Student: The target is a plasmid stabilization system protein from Desulfovibrionaceae. Its largely helical site mixes greasy side chains with glutamates, lysines and an arginine. How does a nanobody cover the nonpolar surface while accommodating the charges beside it?

The target sequence: MQIRFSPESVEDLKCLYEFIAEHDMDAARATALNLKSAINRFADFPHIGHPLDDLVGVREFVFGRYVIRYMVKEGFVYVLRVWHGREDR

The starting nanobody: QVQLVESGGGVVQPGRSLRLSCAASGFDISDTLPGWYRQAPGKQRELVARIFSLVDFTNYADSVKGRFTISRDNSKNTMYLQMNSLKPEDTAVYYCAAEGYSPSSGRYEYWGQGTQVTVSS

Tutor: We can compare ranked variants, each made from the best design so far, the parent sequence. All structures and binding effects here are computed, not measured. Numbering runs sequentially along each chain, without an antibody scheme, and mutations are always in the binder.

Student: What do V55L and F57V do together in CDR2?

Tutor: Predicted affinity rises, and both enter the parent sequence. L55 keeps valine's contacts with target A32 and L33, reaches target L13, and trades packing on target K36 for a backbone hydrogen bond. V57 still touches target F5 and K36 but gives up L13 and I39. The longer leucine may fill space the ring vacates, though neither mutation can be credited alone.

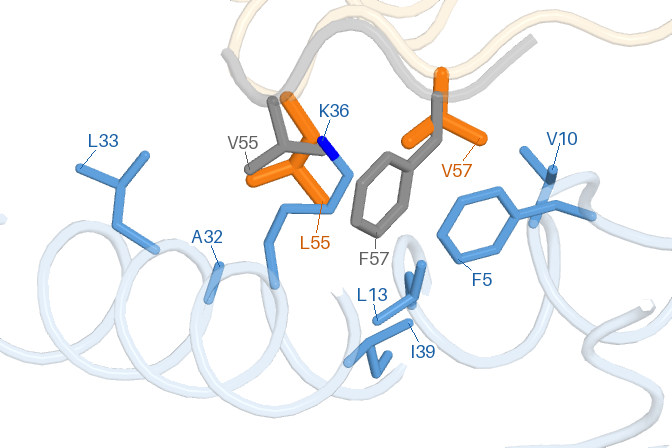
V55L and F57V near target F5, L13, A32, L33 and K36, with old side chains gray, new ones orange and target residues blue. Dashes in these pictures mark polar contacts in a single prediction; the description keeps to bonds found in a majority of the models.

Student: What about R50T, also in CDR2?

Tutor: Predicted affinity falls sharply. R50 forms a salt bridge with target E11, whereas the threonine design has no reliable bound arrangement. A short, neutral side chain cannot replace that charge pair, which probably explains the loss.

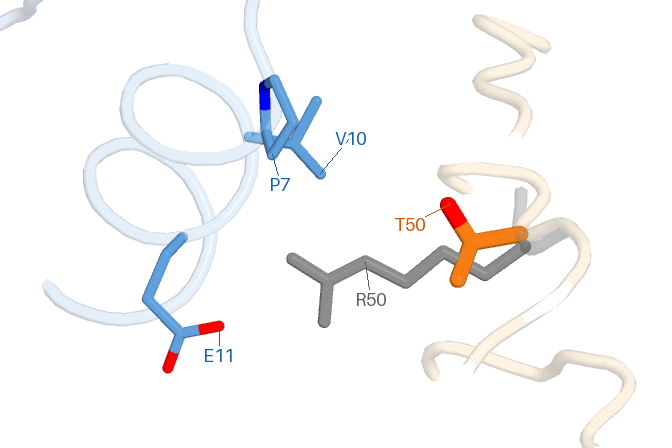
R50T overlaid on the parent's pose, beside target P7, V10 and E11.

Student: And Y101V in CDR3?

Tutor: Predicted affinity is about the same, so the parent keeps tyrosine. Valine rests against the same target residues, E18, A21 and E22, and a little extra packing appears elsewhere. Apparently a small nonpolar side chain can cover this patch without a ring or hydroxyl.

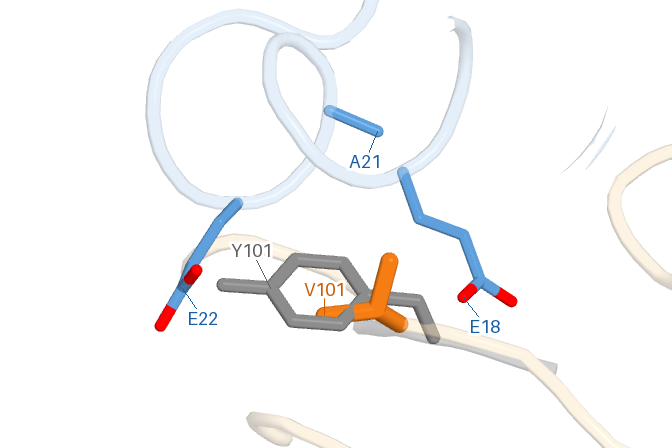
Y101V with target E18, A21 and E22.

Student: How does T32N in CDR1 fare?

Tutor: It underperforms in silico and is dropped. Neither threonine nor asparagine touches the target consistently, so the contacts do not explain the decline.

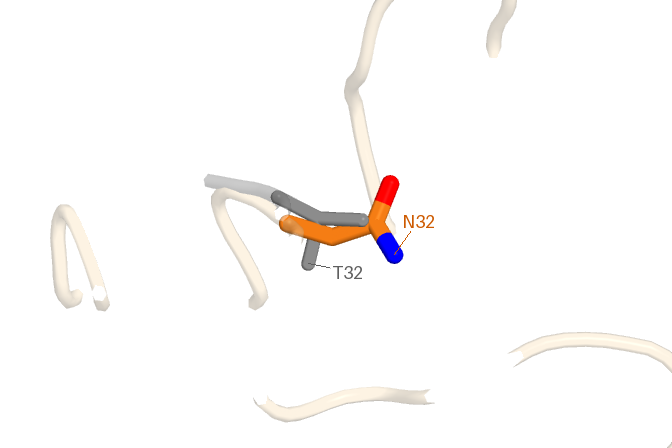
T32N, with no target residue near enough to draw.

Student: What happens with L55I in CDR2?

Tutor: Predicted affinity hardly moves, and leucine stays. Isoleucine retains target A32 and L33 and the backbone hydrogen bond to K36. It exchanges packing on target L13 for K36, while binder F52 loses target K14. The two equally sized isomers seem to suit this greasy patch similarly.

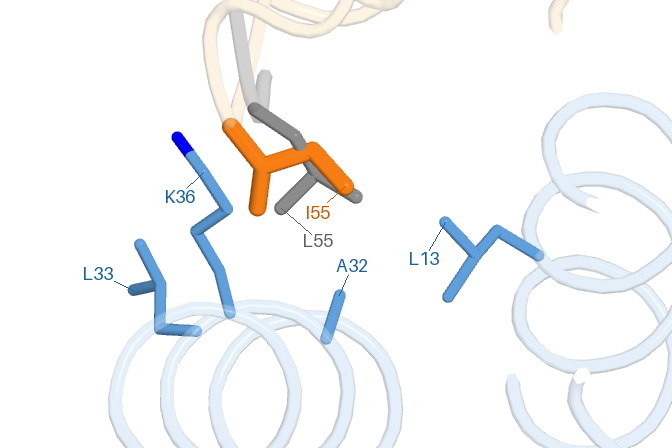
L55I among target L13, A32, L33 and K36.

Student: Suppose F52Y in CDR2 is combined with E99D in CDR3?

Tutor: That brings a large decrease in predicted affinity. In the parent, F52 lies against target L13, K14 and Y17, and binder E99 pairs with that lysine's charge. The double mutant cannot be placed with confidence. The added hydroxyl, the shorter acid or both could be responsible.

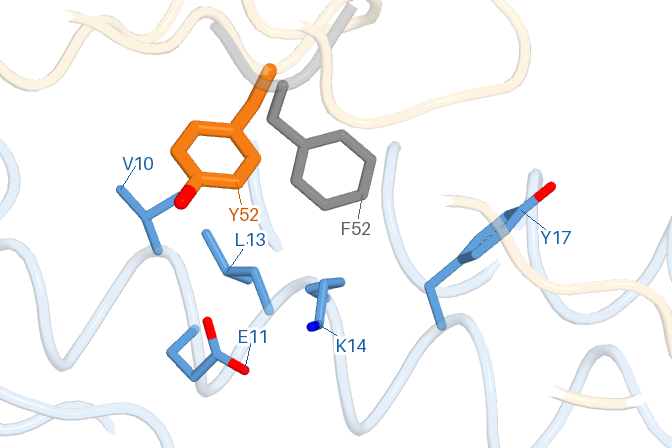
F52Y from the double mutant, overlaid on the parent's pose near target L13, K14 and Y17.

Student: How about D31N in CDR1 with P103R in CDR3?

Tutor: Predicted affinity decreases, so neither is kept. D31's salt bridge to target R29 gives way to glancing contact with target Y17 and R29. P103 only brushes target A21 and M25, and arginine finds no lasting partner. Some packing is gained elsewhere. Losing the charge pair is a plausible cost, but the two mutations' effects cannot be separated.

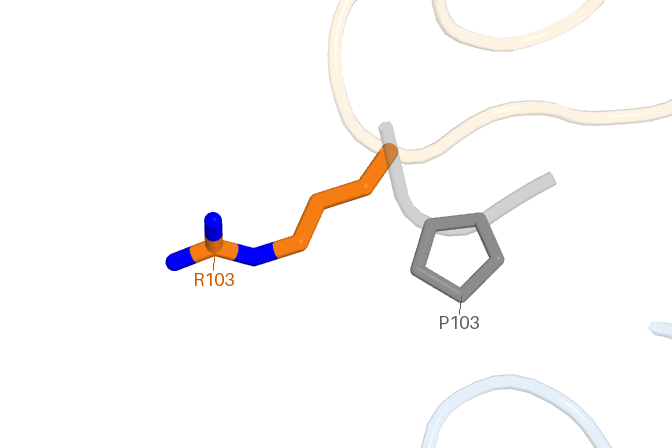
P103R, with the old binder overlaid on the new pose and no target residue close enough to show.

Student: What does T32S do in CDR1?

Tutor: It outperforms the parent in silico and is carried forward. Like threonine, serine makes no persistent target contact, so the interface offers no explanation. Since asparagine does worse, a small side chain may suit the loop's own shape, but that is an inference.

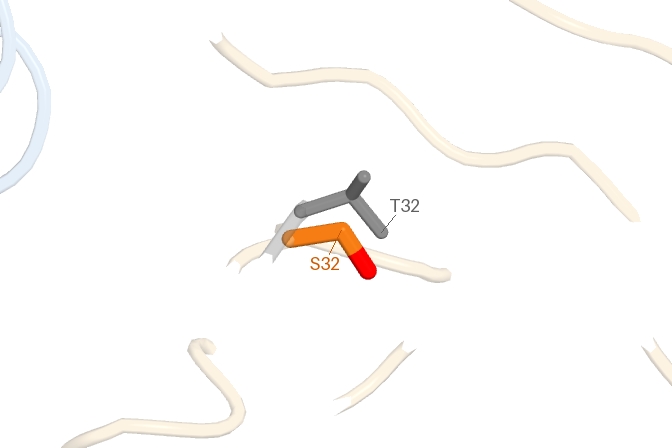
T32S, with no target residue within drawing range.

Student: And F52I in CDR2?

Tutor: Predicted affinity falls steeply. Phenylalanine spans target L13, K14 and Y17, while the isoleucine design yields no trustworthy pose. Being hydrophobic seems insufficient here, perhaps because a branched chain lacks the ring's reach and flat face.

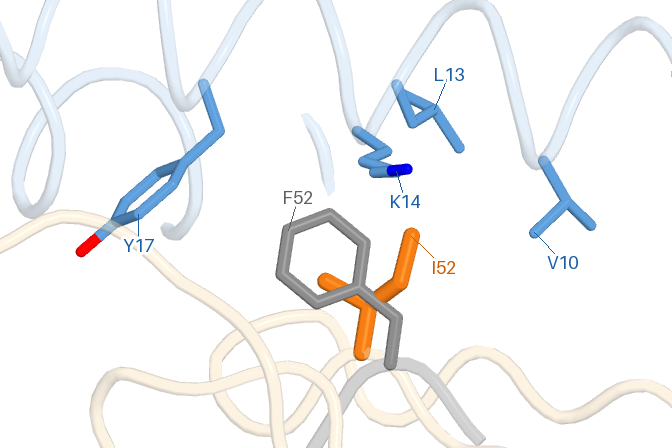
F52I beside target V10, L13, K14 and Y17.

Student: What comes of R107K in CDR3?

Tutor: The design is roughly level with the parent in silico, and arginine remains. R107 forms salt bridges with target E18 and E22. Lysine bridges to E18 and packs against it, but loses E22 and sits near the like charge of target K14. Keeping a positive charge by E18 may be enough.

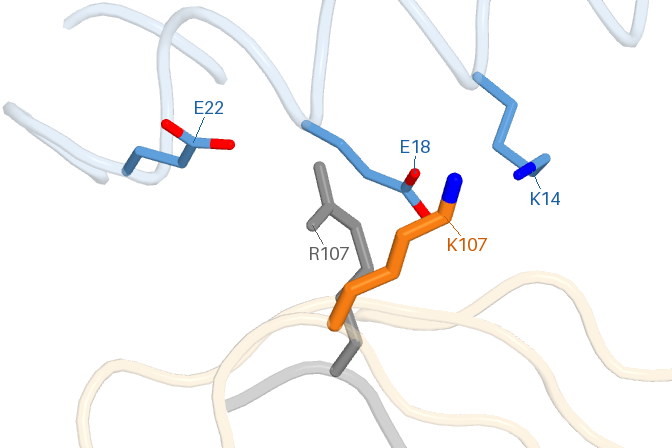
R107K with target K14, E18 and E22.

Student: What about Y101D in the same loop?

Tutor: It underperforms heavily in silico. In this parent, tyrosine covers target A21, E22 and M25; with aspartate, the binder's placement becomes uncertain. Given that valine is tolerated, the likely trouble is putting a negative charge on a partly nonpolar patch flanked by target E18 and E22.

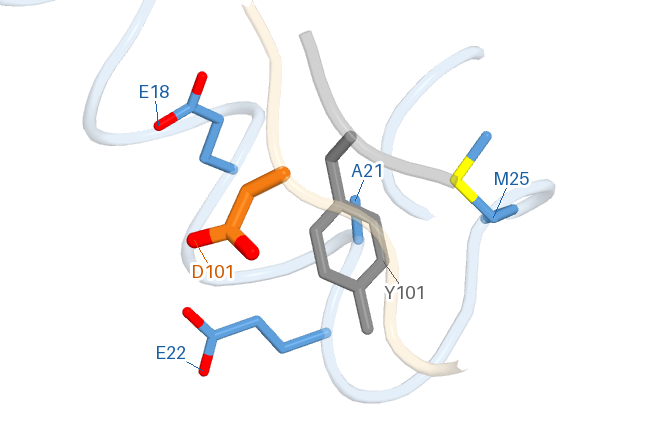
Y101D superimposed on the parent's pose, near target E18, A21, E22 and M25.

Student: How does L55M in CDR2 compare?

Tutor: Predicted affinity falls. Methionine keeps target L13, A32 and K36, including the backbone hydrogen bond, but touches target L35 in place of L33. Its neighbours' contacts shift too, with binder V57 trading target K36 for L13. The branched leucine and isoleucine may fit more snugly than this flexible chain.

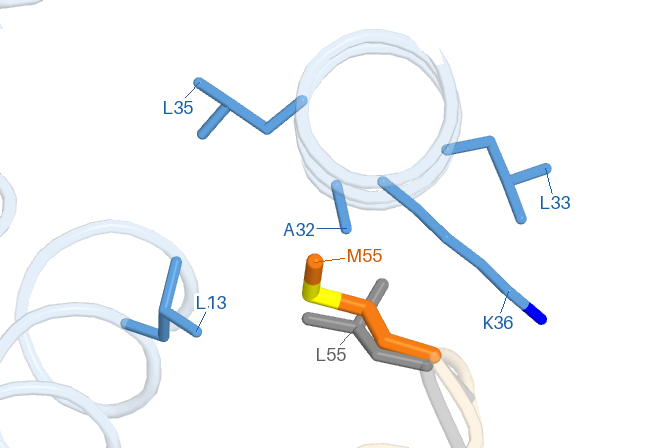
L55M among target L13, A32, L33, L35 and K36.

Student: And N59Y, further along CDR2?

Tutor: Predicted affinity decreases greatly. Asparagine hydrogen bonds to the backbone of target F5 and touches target V10. Tyrosine loses both and leans on target P7 instead. A compact amide probably meets that backbone in a way the bulky ring cannot.

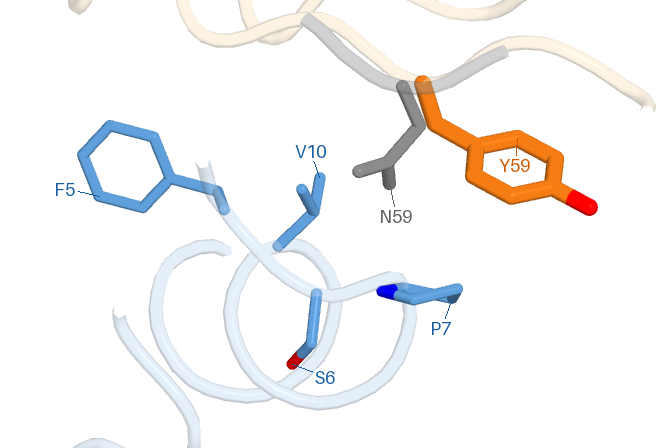
N59Y beside target F5, S6, P7 and V10.

Student: What is the effect of L54F in that loop?

Tutor: The design underperforms by a wide margin in silico. Phenylalanine keeps leucine's contacts with target Y17, R29 and L33 and adds A32, yet binder N59 loses its hydrogen bond to target F5. The larger ring may push the loop out of position, so extra local contact can come at a cost elsewhere.

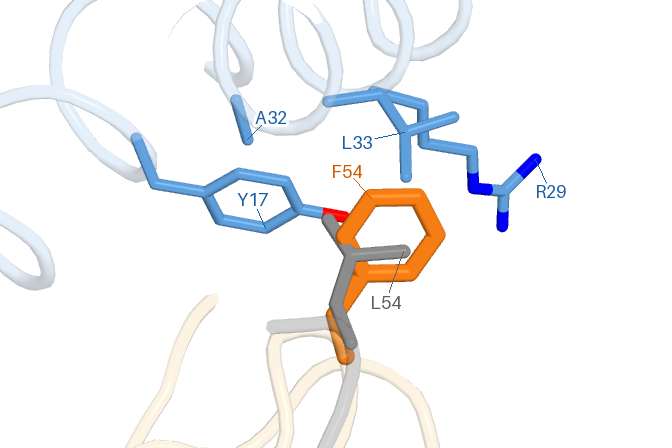
L54F with target Y17, R29, A32 and L33.

Student: What does F52E do?

Tutor: It causes a large fall in predicted affinity. No dependable pose replaces the one with the ring against target L13, K14 and Y17. Glutamate could in principle pair with that lysine, but burying a charge against the nonpolar parts of these residues is probably too costly.

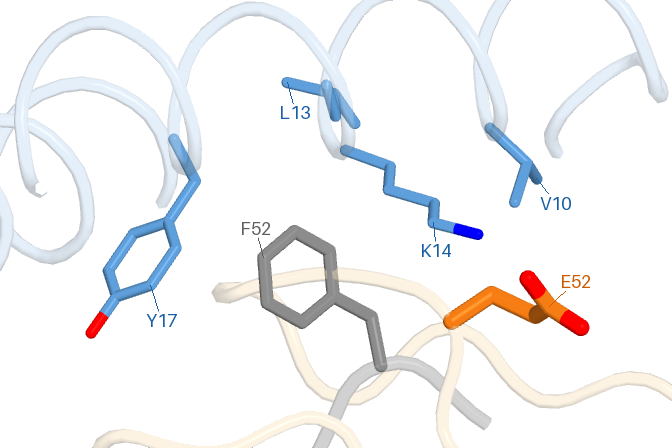
F52E near target V10, L13, K14 and Y17.

Student: And F52Y by itself?

Tutor: Predicted affinity again falls sharply. Tyrosine still meets target L13 and K14 but loses Y17, suggesting that even an added hydroxyl disturbs the ring's seating. This mutation alone could account for the earlier double mutant's result, leaving the effect of E99D unknown.

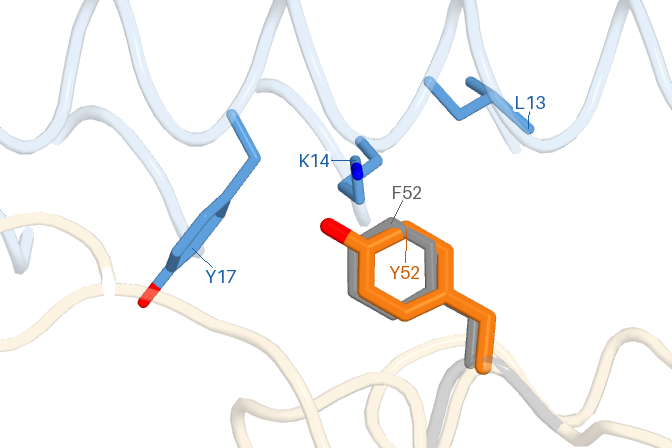
F52Y alongside target L13, K14 and Y17.

Student: What happens with P34M in CDR1?

Tutor: Predicted affinity increases greatly, and M34 joins the parent sequence. Neither proline nor methionine holds a contact with the target. Elsewhere, binder D31, L33 and V57 gain packing on target Y17, V10 and L13, respectively, while binder F52 loses target K14 and binder N59 loses target V10. Replacing proline may relax the backbone or improve the nanobody's internal packing, but the contacts do not settle the cause.

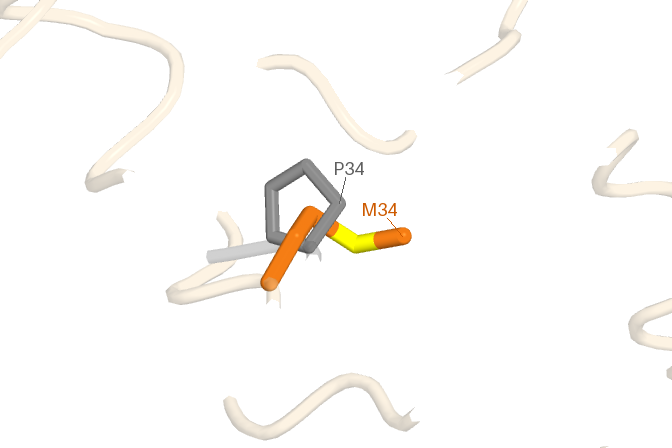
P34M, with no target residue close enough to appear.

Student: How does the binder's L33F in CDR1 fare?

Tutor: Predicted affinity is essentially unchanged, so leucine stays. The ring keeps target V10 and K14 and adds L13 and Y17. However, binder F52 and L55 lose target L13, binder L54 loses target Y17, and binder R50 nears the like charge of target K14. The ring seems mainly to take over surface that its neighbours already cover.

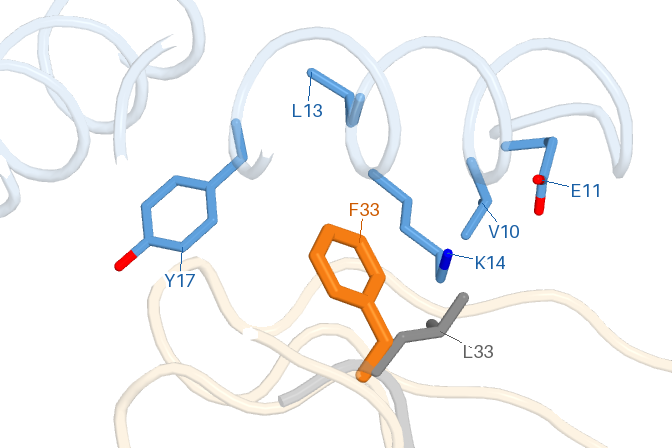
Binder L33F with target V10, E11, L13, K14 and Y17.

Student: Which design is best overall?

Tutor: The one carrying T32S, P34M, V55L and F57V. It far outperforms the start in silico, and its interface is predicted with confidence.

Its sequence: QVQLVESGGGVVQPGRSLRLSCAASGFDISDSLMGWYRQAPGKQRELVARIFSLLDVTNYADSVKGRFTISRDNSKNTMYLQMNSLKPEDTAVYYCAAEGYSPSSGRYEYWGQGTQVTVSS

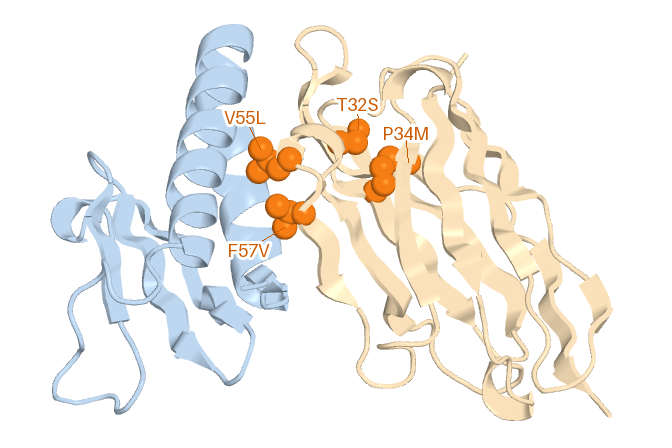
The whole final complex, with the target pale blue, the binder pale orange and the side chains that differ from the start as orange spheres.

Student: So what does this target want from a binder?

Tutor: The predictions favor a closely fitted nonpolar centre, supplied mostly by CDR2. That means phenylalanine at binder position 52 against target L13 and Y17, leucine at 54 against target Y17, R29 and L33, and leucine or isoleucine at 55 by target A32, L33 and K36. Valine at 57, tried only alongside L55, covers target F5, while leucine or phenylalanine at binder position 33 covers target V10 and K14.

Around that centre, they favor matched polar partners, especially binder R50 for target E11 and binder N59 for the backbone of target F5. Binder D31 and E99 pair with target R29 and K14, although neither is tested alone. Position 107 accepts arginine or lysine near target E18, and 101 accepts tyrosine or valine. Away from direct contact, serine at 32 and methionine at 34 are preferred.

They disfavor an acid at 101, threonine at 50, asparagine at 32, methionine at 55, bulky rings at 54 or 59, and every replacement tried for F52.